# Substitutions in a nanobody against a Flavobacterium cupin domain protein

The target is a cupin domain protein from Flavobacterium.

Target sequence: MAIKEAIAELELKGDPVAKLMHKGIAFKVIVLAFKKGMTLKEHKTSVPTKLTVMNGKVNYIGASWNKIIDKYEEFDIPLEEIHAVEALEDSLCILIQGYRN

Starting nanobody, numbered sequentially along the chain: QVQLVESGGGLVQAGGSLRLSCAASGFPIRFRSMGWYRQAPGKQRELVAAIRPSGTTEYGDSVKGRFTISRGNAKNTVYLQMNSLSVEDTAVYYCARANPYATRLRNPGNYDYWGQGTQVTVSS

Computed backbone of the complex, before any changes:
């Protein structure tokens, strides 16, 4: 129900919604939902993370560069680099995250 | 400490041009939507222009086609080029930083930091 819950909560909140879809021994799966124009605030990612866009379009903003990630595309988030994510459309993303060794 | 410092205001004749600058410190502007607002005497503060991290821009209806917002990420500075100025453009111009979650940049409540403003006066 994580996708349905994320979409429903997004309509009530003013910020991006993250919902845990799966927590396993080796990895987690997180649903990330945006309305157009929302930005996931700048931060660093310390564990292996793959972002996949299931619907919409997002802009990955690194320290000195950016990459537009379209529907059905995947992107490996660089470790330990400050970044933000901006939704260019209403977007639904899946994060697959490992754990720290 | 976050700071936004506007400059470039002044007196200009109608039909003229000015370029405003907003030097930001304490945060990298490349990650945030930034905006220019103005307030004329007796009027509410209104959006002039806004720019998103993607470079997407938005303008107030009365300035569209005459004003251009831009930014220099290396200089951490937001600019407003103002062309074809008229007396109705006379106002204090404010630089502002949007909350990262803001979807509507025309809502001044979506901004978490404001500069002190710079006066622009257009004479006929």
């Amino acid at each position: 129900m994580a996708i349905k819950e994320a979409i429903a909560e997004l309509e009530l909140k003013g910020d991006p919604v993250a919902k845990l879809m799966h927590k396993g021994i080796a990895f987690k799966v997180i649903v990330l939902a945006f309305k157009k124009g929302m930005t996931l605030k700048e931060h660093k990612t310390s564990v292996p993370t793959k972002l996949t866009v299931m619907n919409g379009k997002v802009n990955y903003i690194g320290a000195s560069w950016n990459k537009i990630i379209d529907k059905y595309e995947e992107f490996d988030i660089p470790l330990e680099e400050i970044h933000a994510v901006e939704a260019l459309e209403d977007s639904l993303c899946i994060l697959i995250q490992g754990y720290r060794n | 400490q976050v700071q936004l410092v506007e400059s470039g205001g002044g007196l200009v004749q109608a039909g003229g041009s000015l370029r405003l600058s907003c030097a930001a410190s304490g945060f990298p502007i490349r990650f945030r939507s930034m905006g220019w607002y103005r307030q004329a005497p007796g009027k509410q503060r209104e959006l002039v222009a806004a720019i998103r991290p993607s470079g997407t821009t938005e303008y107030g209806d009365s300035v569209k086609g005459r004003f251009t917002i831009s930014r220099g990420n290396a200089k951490n500075t937001v600019y407003l080029q103002m062309n074809s100025l008229s007396v109705e453009d006379t106002a204090v111009y404010y630089c502002a930083r949007a909350n990262p979650y803001a979807t509507r940049l025309r809502n001044p409540g979506n901004y978490d930091y404001w500069g002190q403003g710079t006066q622009v006066t257009v004479s006929s």

All structures and binding changes described here are computational predictions, not measurements.

Mutant 1. The Y101R variant will presumably bind more weakly than the starting nanobody, our initial template. The substitution trades an aromatic ring in CDR3 for a flexible, positively charged side chain. Neither version has a reliable placement on the target, so contacts cannot explain the loss.

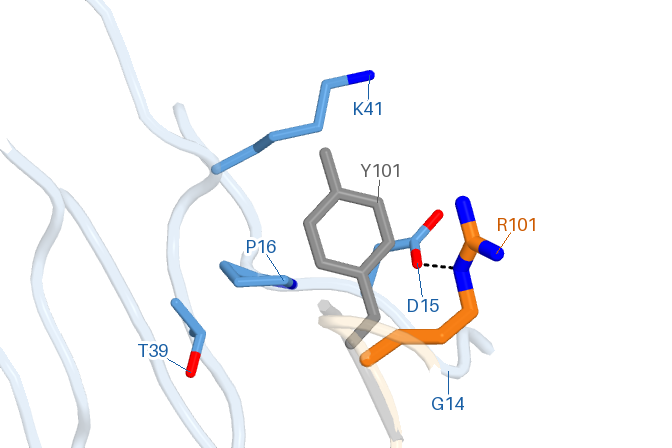
Y101R near target Asp15, Pro16 and Lys41, with the old side chain in gray, the new one in orange and target residues in blue. These views use one predicted model apiece and draw its polar contacts as dashes; the text goes by what most predictions agree on, which may be fewer bonds.

Mutant 2. Variant R30L+F31K, assessed against the target, shows a predicted loss in affinity. CDR1 gives up a charge at position 30 and gains one at 31, at the cost of an aromatic ring. With the binding geometry still uncertain, neither substitution can be singled out.

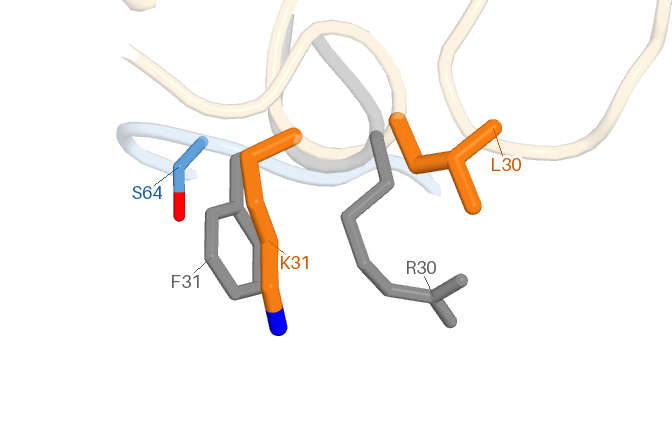
R30L+F31K near target Ser64, with the old binder overlaid on the new pose.

Mutant 3. With S54Y+Y101W, the modelled interaction is undermined. Both substitutions add aromatic bulk, one in CDR2 and one in CDR3. Large rings can bury considerable surface if they have somewhere to fit, but no dependable docking arrangement emerges here.

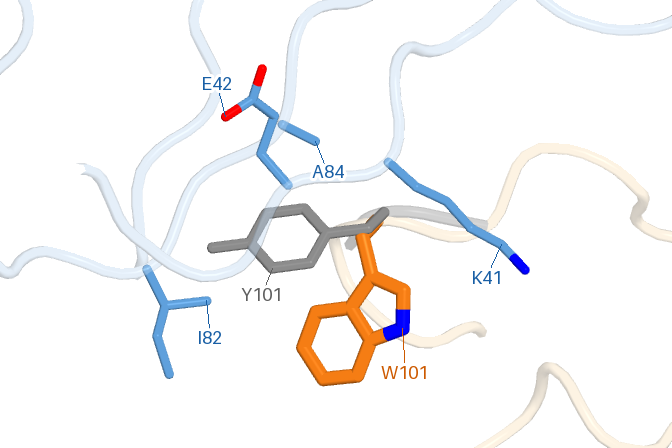
Y101W near target Lys41, Glu42, Ile82 and Ala84, with the old binder overlaid on the new pose.

Mutant 4. The F31N+T103I variant is expected to bind less well than the template. A hydrophobic ring in CDR1 becomes a small amide, while a threonine in CDR3 becomes fully nonpolar. There are no trustworthy contacts to compare, and the starting sequence remains the template.

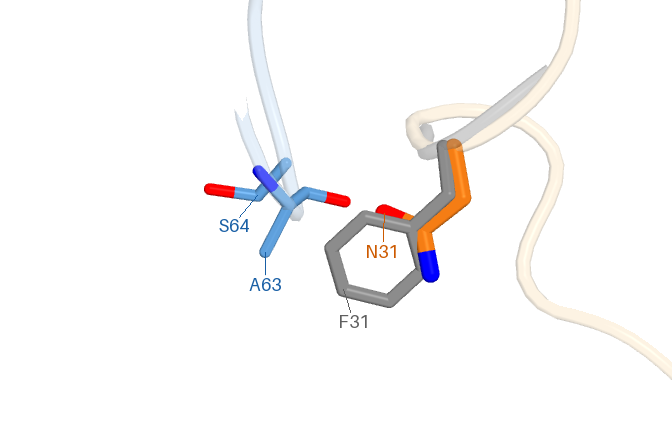
F31N near target Ala63 and Ser64, with the old binder overlaid on the new pose.

Mutant 5. Variant A102R registers a computed gain in affinity and becomes the template. The nanobody now adopts a well-defined position, in which Arg102 of CDR3 forms a salt bridge with target Asp15 and a hydrogen bond to the backbone of target Gly14. A long, positive side chain plausibly suits this acidic spot better than alanine's methyl group.

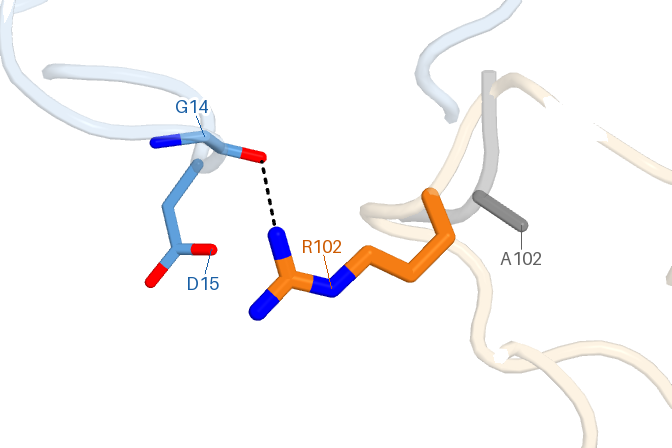
A102R with target Gly14 and Asp15.

Mutant 6. Due to R32K+P53V, the predicted interaction is severely undermined. In the template, Arg32 of CDR1 only grazes target Glu42, while Pro53 of CDR2 rests against target Ile61 and Glu86. The mutant has no clear binding mode. Losing proline's packing and backbone rigidity is a reasonable suspect, although the pair does not isolate it.

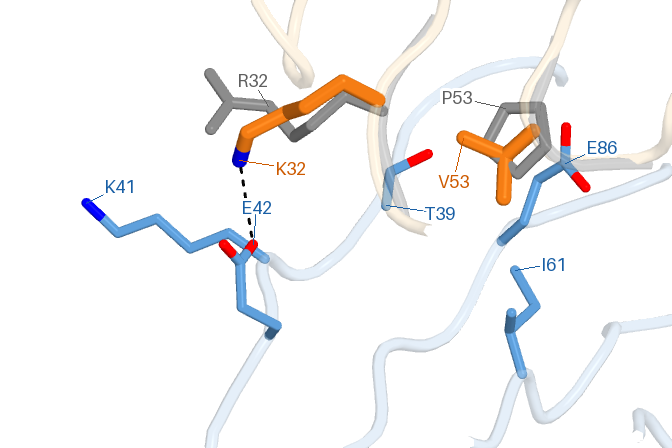
R32K+P53V with target Glu42, Ile61 and Glu86.

Mutant 7. The S54Y variant will presumably bind far more weakly than the template. Ser54 of CDR2 hydrogen-bonds to target Glu86 through both its backbone and its side chain, whereas the mutant cannot be placed reliably. Tyrosine keeps a hydroxyl but holds it much farther out, probably too far to replace serine's.

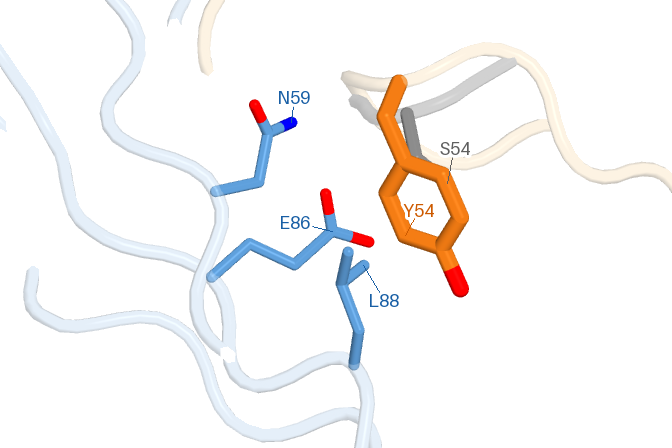
S54Y overlaid on the earlier pose, near target Asn59, Glu86 and Leu88.

Mutant 8. Variant T103A shows a large predicted loss in affinity. Thr103 of CDR3 lies against target Gly37 and Met38, and with alanine the docking becomes uncertain. Only a hydroxyl and a methyl group are removed, which suggests that they matter for the local fit or the loop's shape.

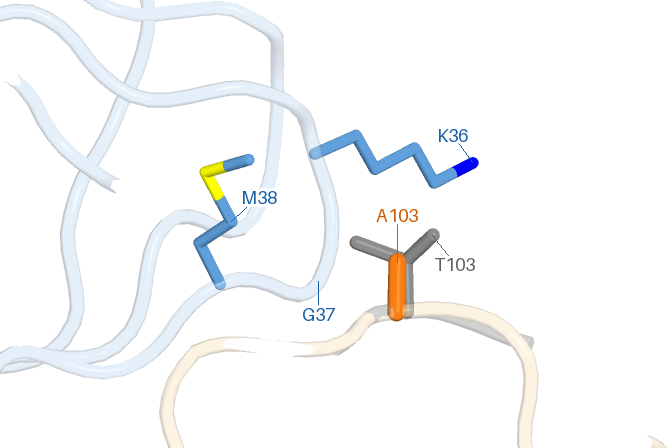
T103A overlaid on the earlier pose, near target Lys36, Gly37 and Met38.

Mutant 9. With R32Y+A98K, the modelled interaction is reinforced, and both substitutions join A102R in the template. Where Arg32 merely brushes target Glu42, Tyr32 lies against it and forms a hydrogen bond. In CDR3, Ala98 has no persistent contact, but Lys98 reaches the backbone of target Gly37 with a hydrogen bond. Either substitution or both may supply the gain. The interface also shifts elsewhere: binder Arg30 gains packing against target Ile61 and Trp65, binder Ser54 loses its side-chain bond to target Glu86, and binder Thr103 stops leaning on target Gly37.

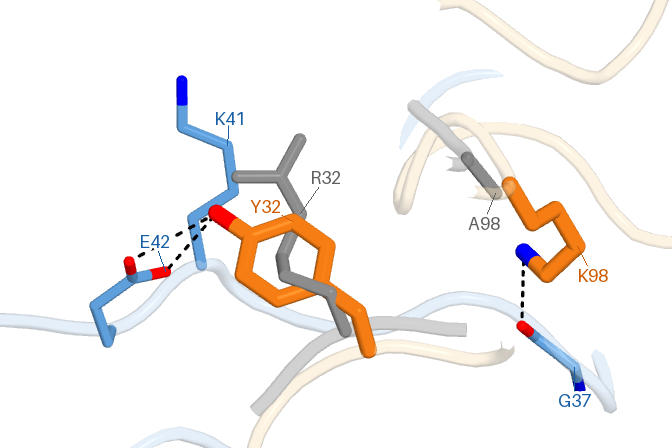
R32Y+A98K with target Gly37, Lys41 and Glu42.

Mutant 10. The R52Y+S54I variant is expected to bind much more weakly than the new template. In CDR2, Arg52 lightly touches target Gly37 and Glu86, and Ser54 retains its backbone bond to that glutamate. The mutant finds no convincing position. Removing a positive charge and a hydroxyl beside an acidic residue may be unfavorable even when direct contact is light.

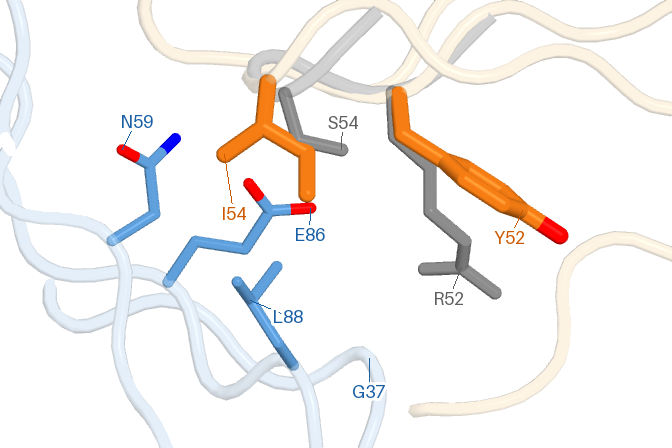
R52Y+S54I overlaid on the earlier pose, near target Gly37, Glu86 and Leu88.

Mutant 11. Variant S54F+Y101V suffers a large computed drop in affinity. The template's Tyr101 sits against target Pro16 and Lys41, a span that valine is probably too short to cover. Phenylalanine may also crowd the backbone bond from position 54 to target Glu86. The mutant's placement is too uncertain to separate these explanations.

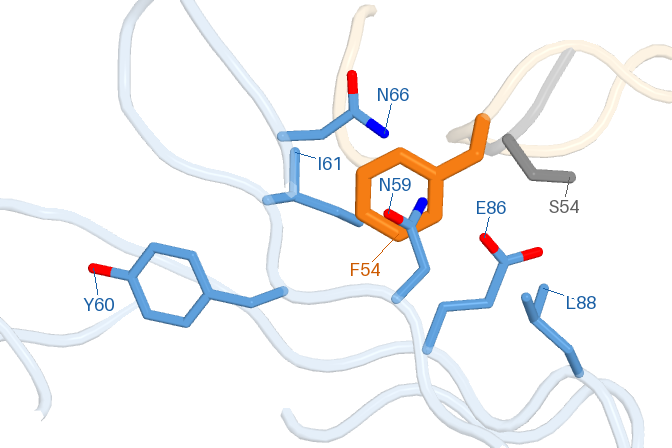
S54F overlaid on the earlier pose, near target Asn59, Ile61, Glu86 and Leu88.

Mutant 12. Due to S54K+P100S, the predicted interaction is greatly weakened, and its defined geometry is lost. Pro100 of CDR3 nestles against target Thr39 and Lys41 and makes a backbone-to-backbone hydrogen bond with that threonine. Serine could make the same bond but may hold the loop less firmly. Lysine at 54, beside target Glu86, could also contribute.

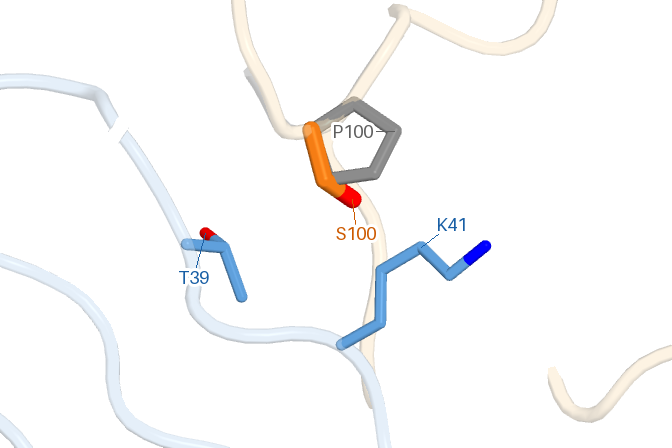
P100S overlaid on the earlier pose, near target Thr39 and Lys41.

Mutant 13. The R102K variant will presumably bind on par with the template, which keeps its arginine. Lys102 gives up the bonds to target Gly14 and Asp15 and only skims target Gly37 and Met38. The contacts do not explain this tolerance. Perhaps length or positive charge matters more here than a particular salt bridge.

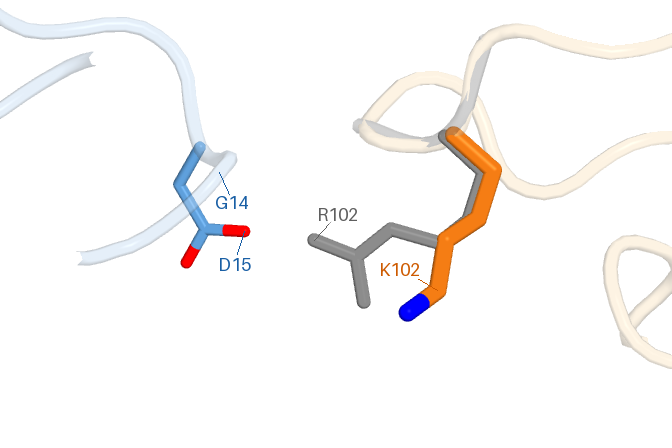
R102K with target Gly14 and Asp15.

Mutant 14. Variant Y101W+R102S shows a steep predicted loss in affinity, with no dependable docking. Tryptophan enlarges the ring that meets target Pro16 and Lys41, while serine removes the reach and charge next to target Asp15. That fits the idea that position 102 prefers a long cation, but the tryptophan may be just as responsible.

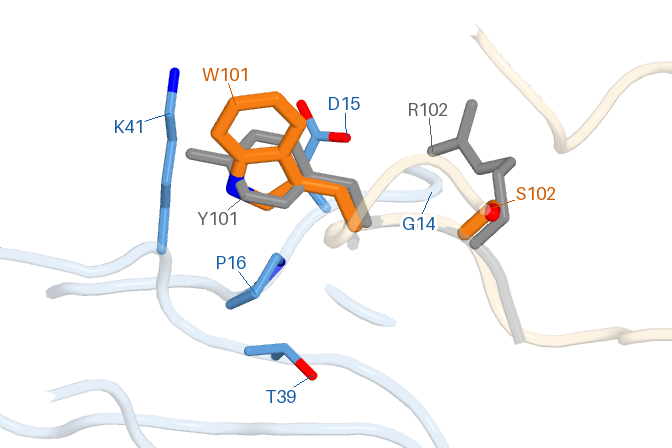
Y101W+R102S with target Gly14, Asp15, Pro16 and Lys41.

Mutant 15. With F31I+S54A, the modelled interaction is badly undermined and the orientation becomes unclear. The template's Phe31, in CDR1, fits among target Glu42, Ile61, Gly62, Ile82, His83 and Ala84. Alanine at 54 could in principle keep serine's backbone bond to target Glu86, so suspicion falls on the lost ring, though this pair cannot prove it.

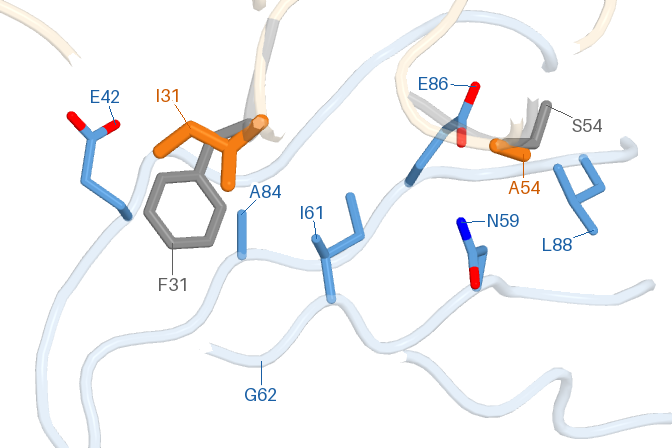
F31I+S54A overlaid on the earlier pose, near target Glu42, Ile61, Ala84 and Glu86.

Mutant 16. The F31I variant is expected to bind far more weakly than the template. This substitution alone is enough to lose the defined binding mode. Isoleucine is hydrophobic too, so the patch around target Ile61, Ile82 and Ala84 appears to select for shape, preferring a broad, flat ring to a branched chain.

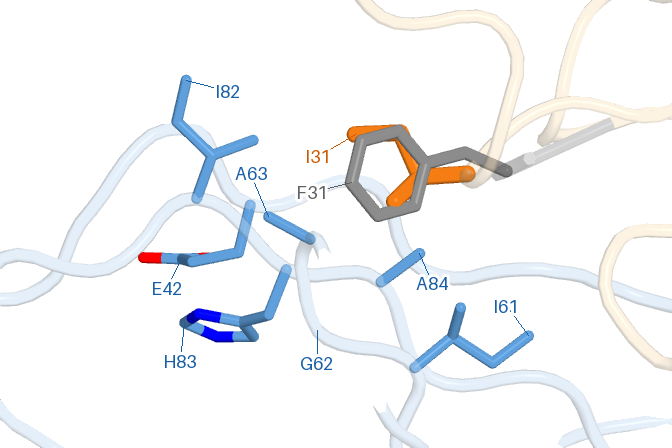
F31I with target Glu42, Ile61, Ile82, His83 and Ala84.

Mutant 17. Variant P28S+S54H yields a computed gain in affinity and becomes the template. In CDR1, Pro28 only grazes target Glu42, and Ser28 has no lasting contact. His54 keeps the backbone bond to target Glu86, adds a side-chain hydrogen bond to it, and rests against both that residue and target Leu88. A compact polar ring may fit where tyrosine does not. The contacts point to histidine, but neither substitution is tested alone.

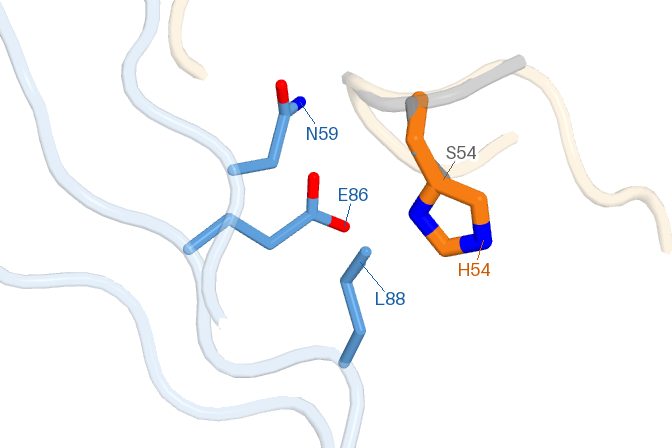
S54H with target Asn59, Glu86 and Leu88.

Mutant 18. Due to F31I+H54A, the predicted interaction is sharply weakened, leaving no reliable placement. The pair removes the ring beside target Ile61 and Ile82 along with histidine's side-chain contacts to target Glu86 and Leu88. Because F31I is so damaging alone, this says little about alanine at 54.

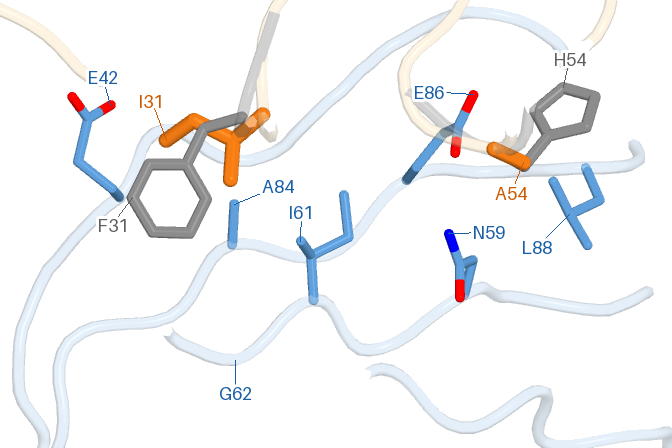
F31I+H54A overlaid on the earlier pose, near target Ile61, Ala84, Glu86 and Leu88.

The best design overall is mutant 17, which carries P28S+R32Y+S54H+A98K+A102R. It is predicted to bind far better than the starting nanobody, through a confidently modelled interface.

Final sequence: QVQLVESGGGLVQAGGSLRLSCAASGFSIRFYSMGWYRQAPGKQRELVAAIRPHGTTEYGDSVKGRFTISRGNAKNTVYLQMNSLSVEDTAVYYCARKNPYRTRLRNPGNYDYWGQGTQVTVSS

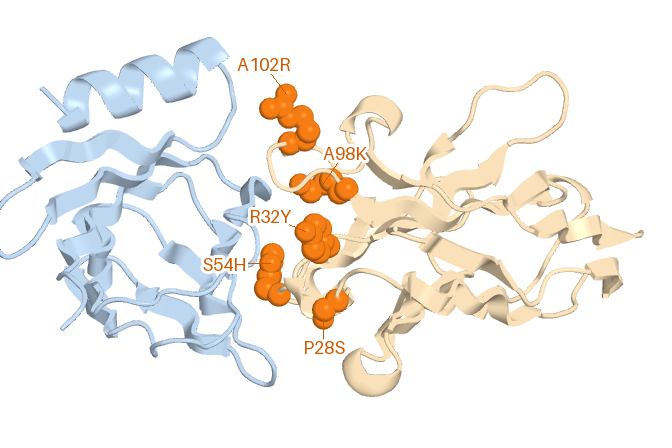
The whole final complex, with the target in pale blue, the binder in pale orange and side chains that differ from the start as orange spheres.

Against this target, the predictions favor a binder that engages with all three CDRs. In CDR1, they favor phenylalanine at 31 for the patch around target Ile61, Ile82 and Ala84, and a hydrogen-bonding tyrosine at 32 for target Glu42. Binder Arg30 adds hydrogen bonds to the target backbone at Gly62, Ala63 and Trp65. In CDR2, they favor proline at 53 and a compact polar residue at 54 beside target Glu86, with histidine in the best design.

In CDR3, the favored arrangement has Lys98 and Pro100 bonding to the target backbone at Gly37 and Thr39, respectively. Binder Tyr101 covers target Asp15, Pro16 and Lys41, and binder Thr103 meets target Met38. Position 102 does best with a long, positive side chain, either arginine or lysine.

The clearest things to avoid are isoleucine at 31, tyrosine at 54 and alanine at 103, each of which causes a large predicted loss by itself. Replacing Pro53, Pro100 or Tyr101 also looks unfavorable, although most of that evidence comes from paired substitutions.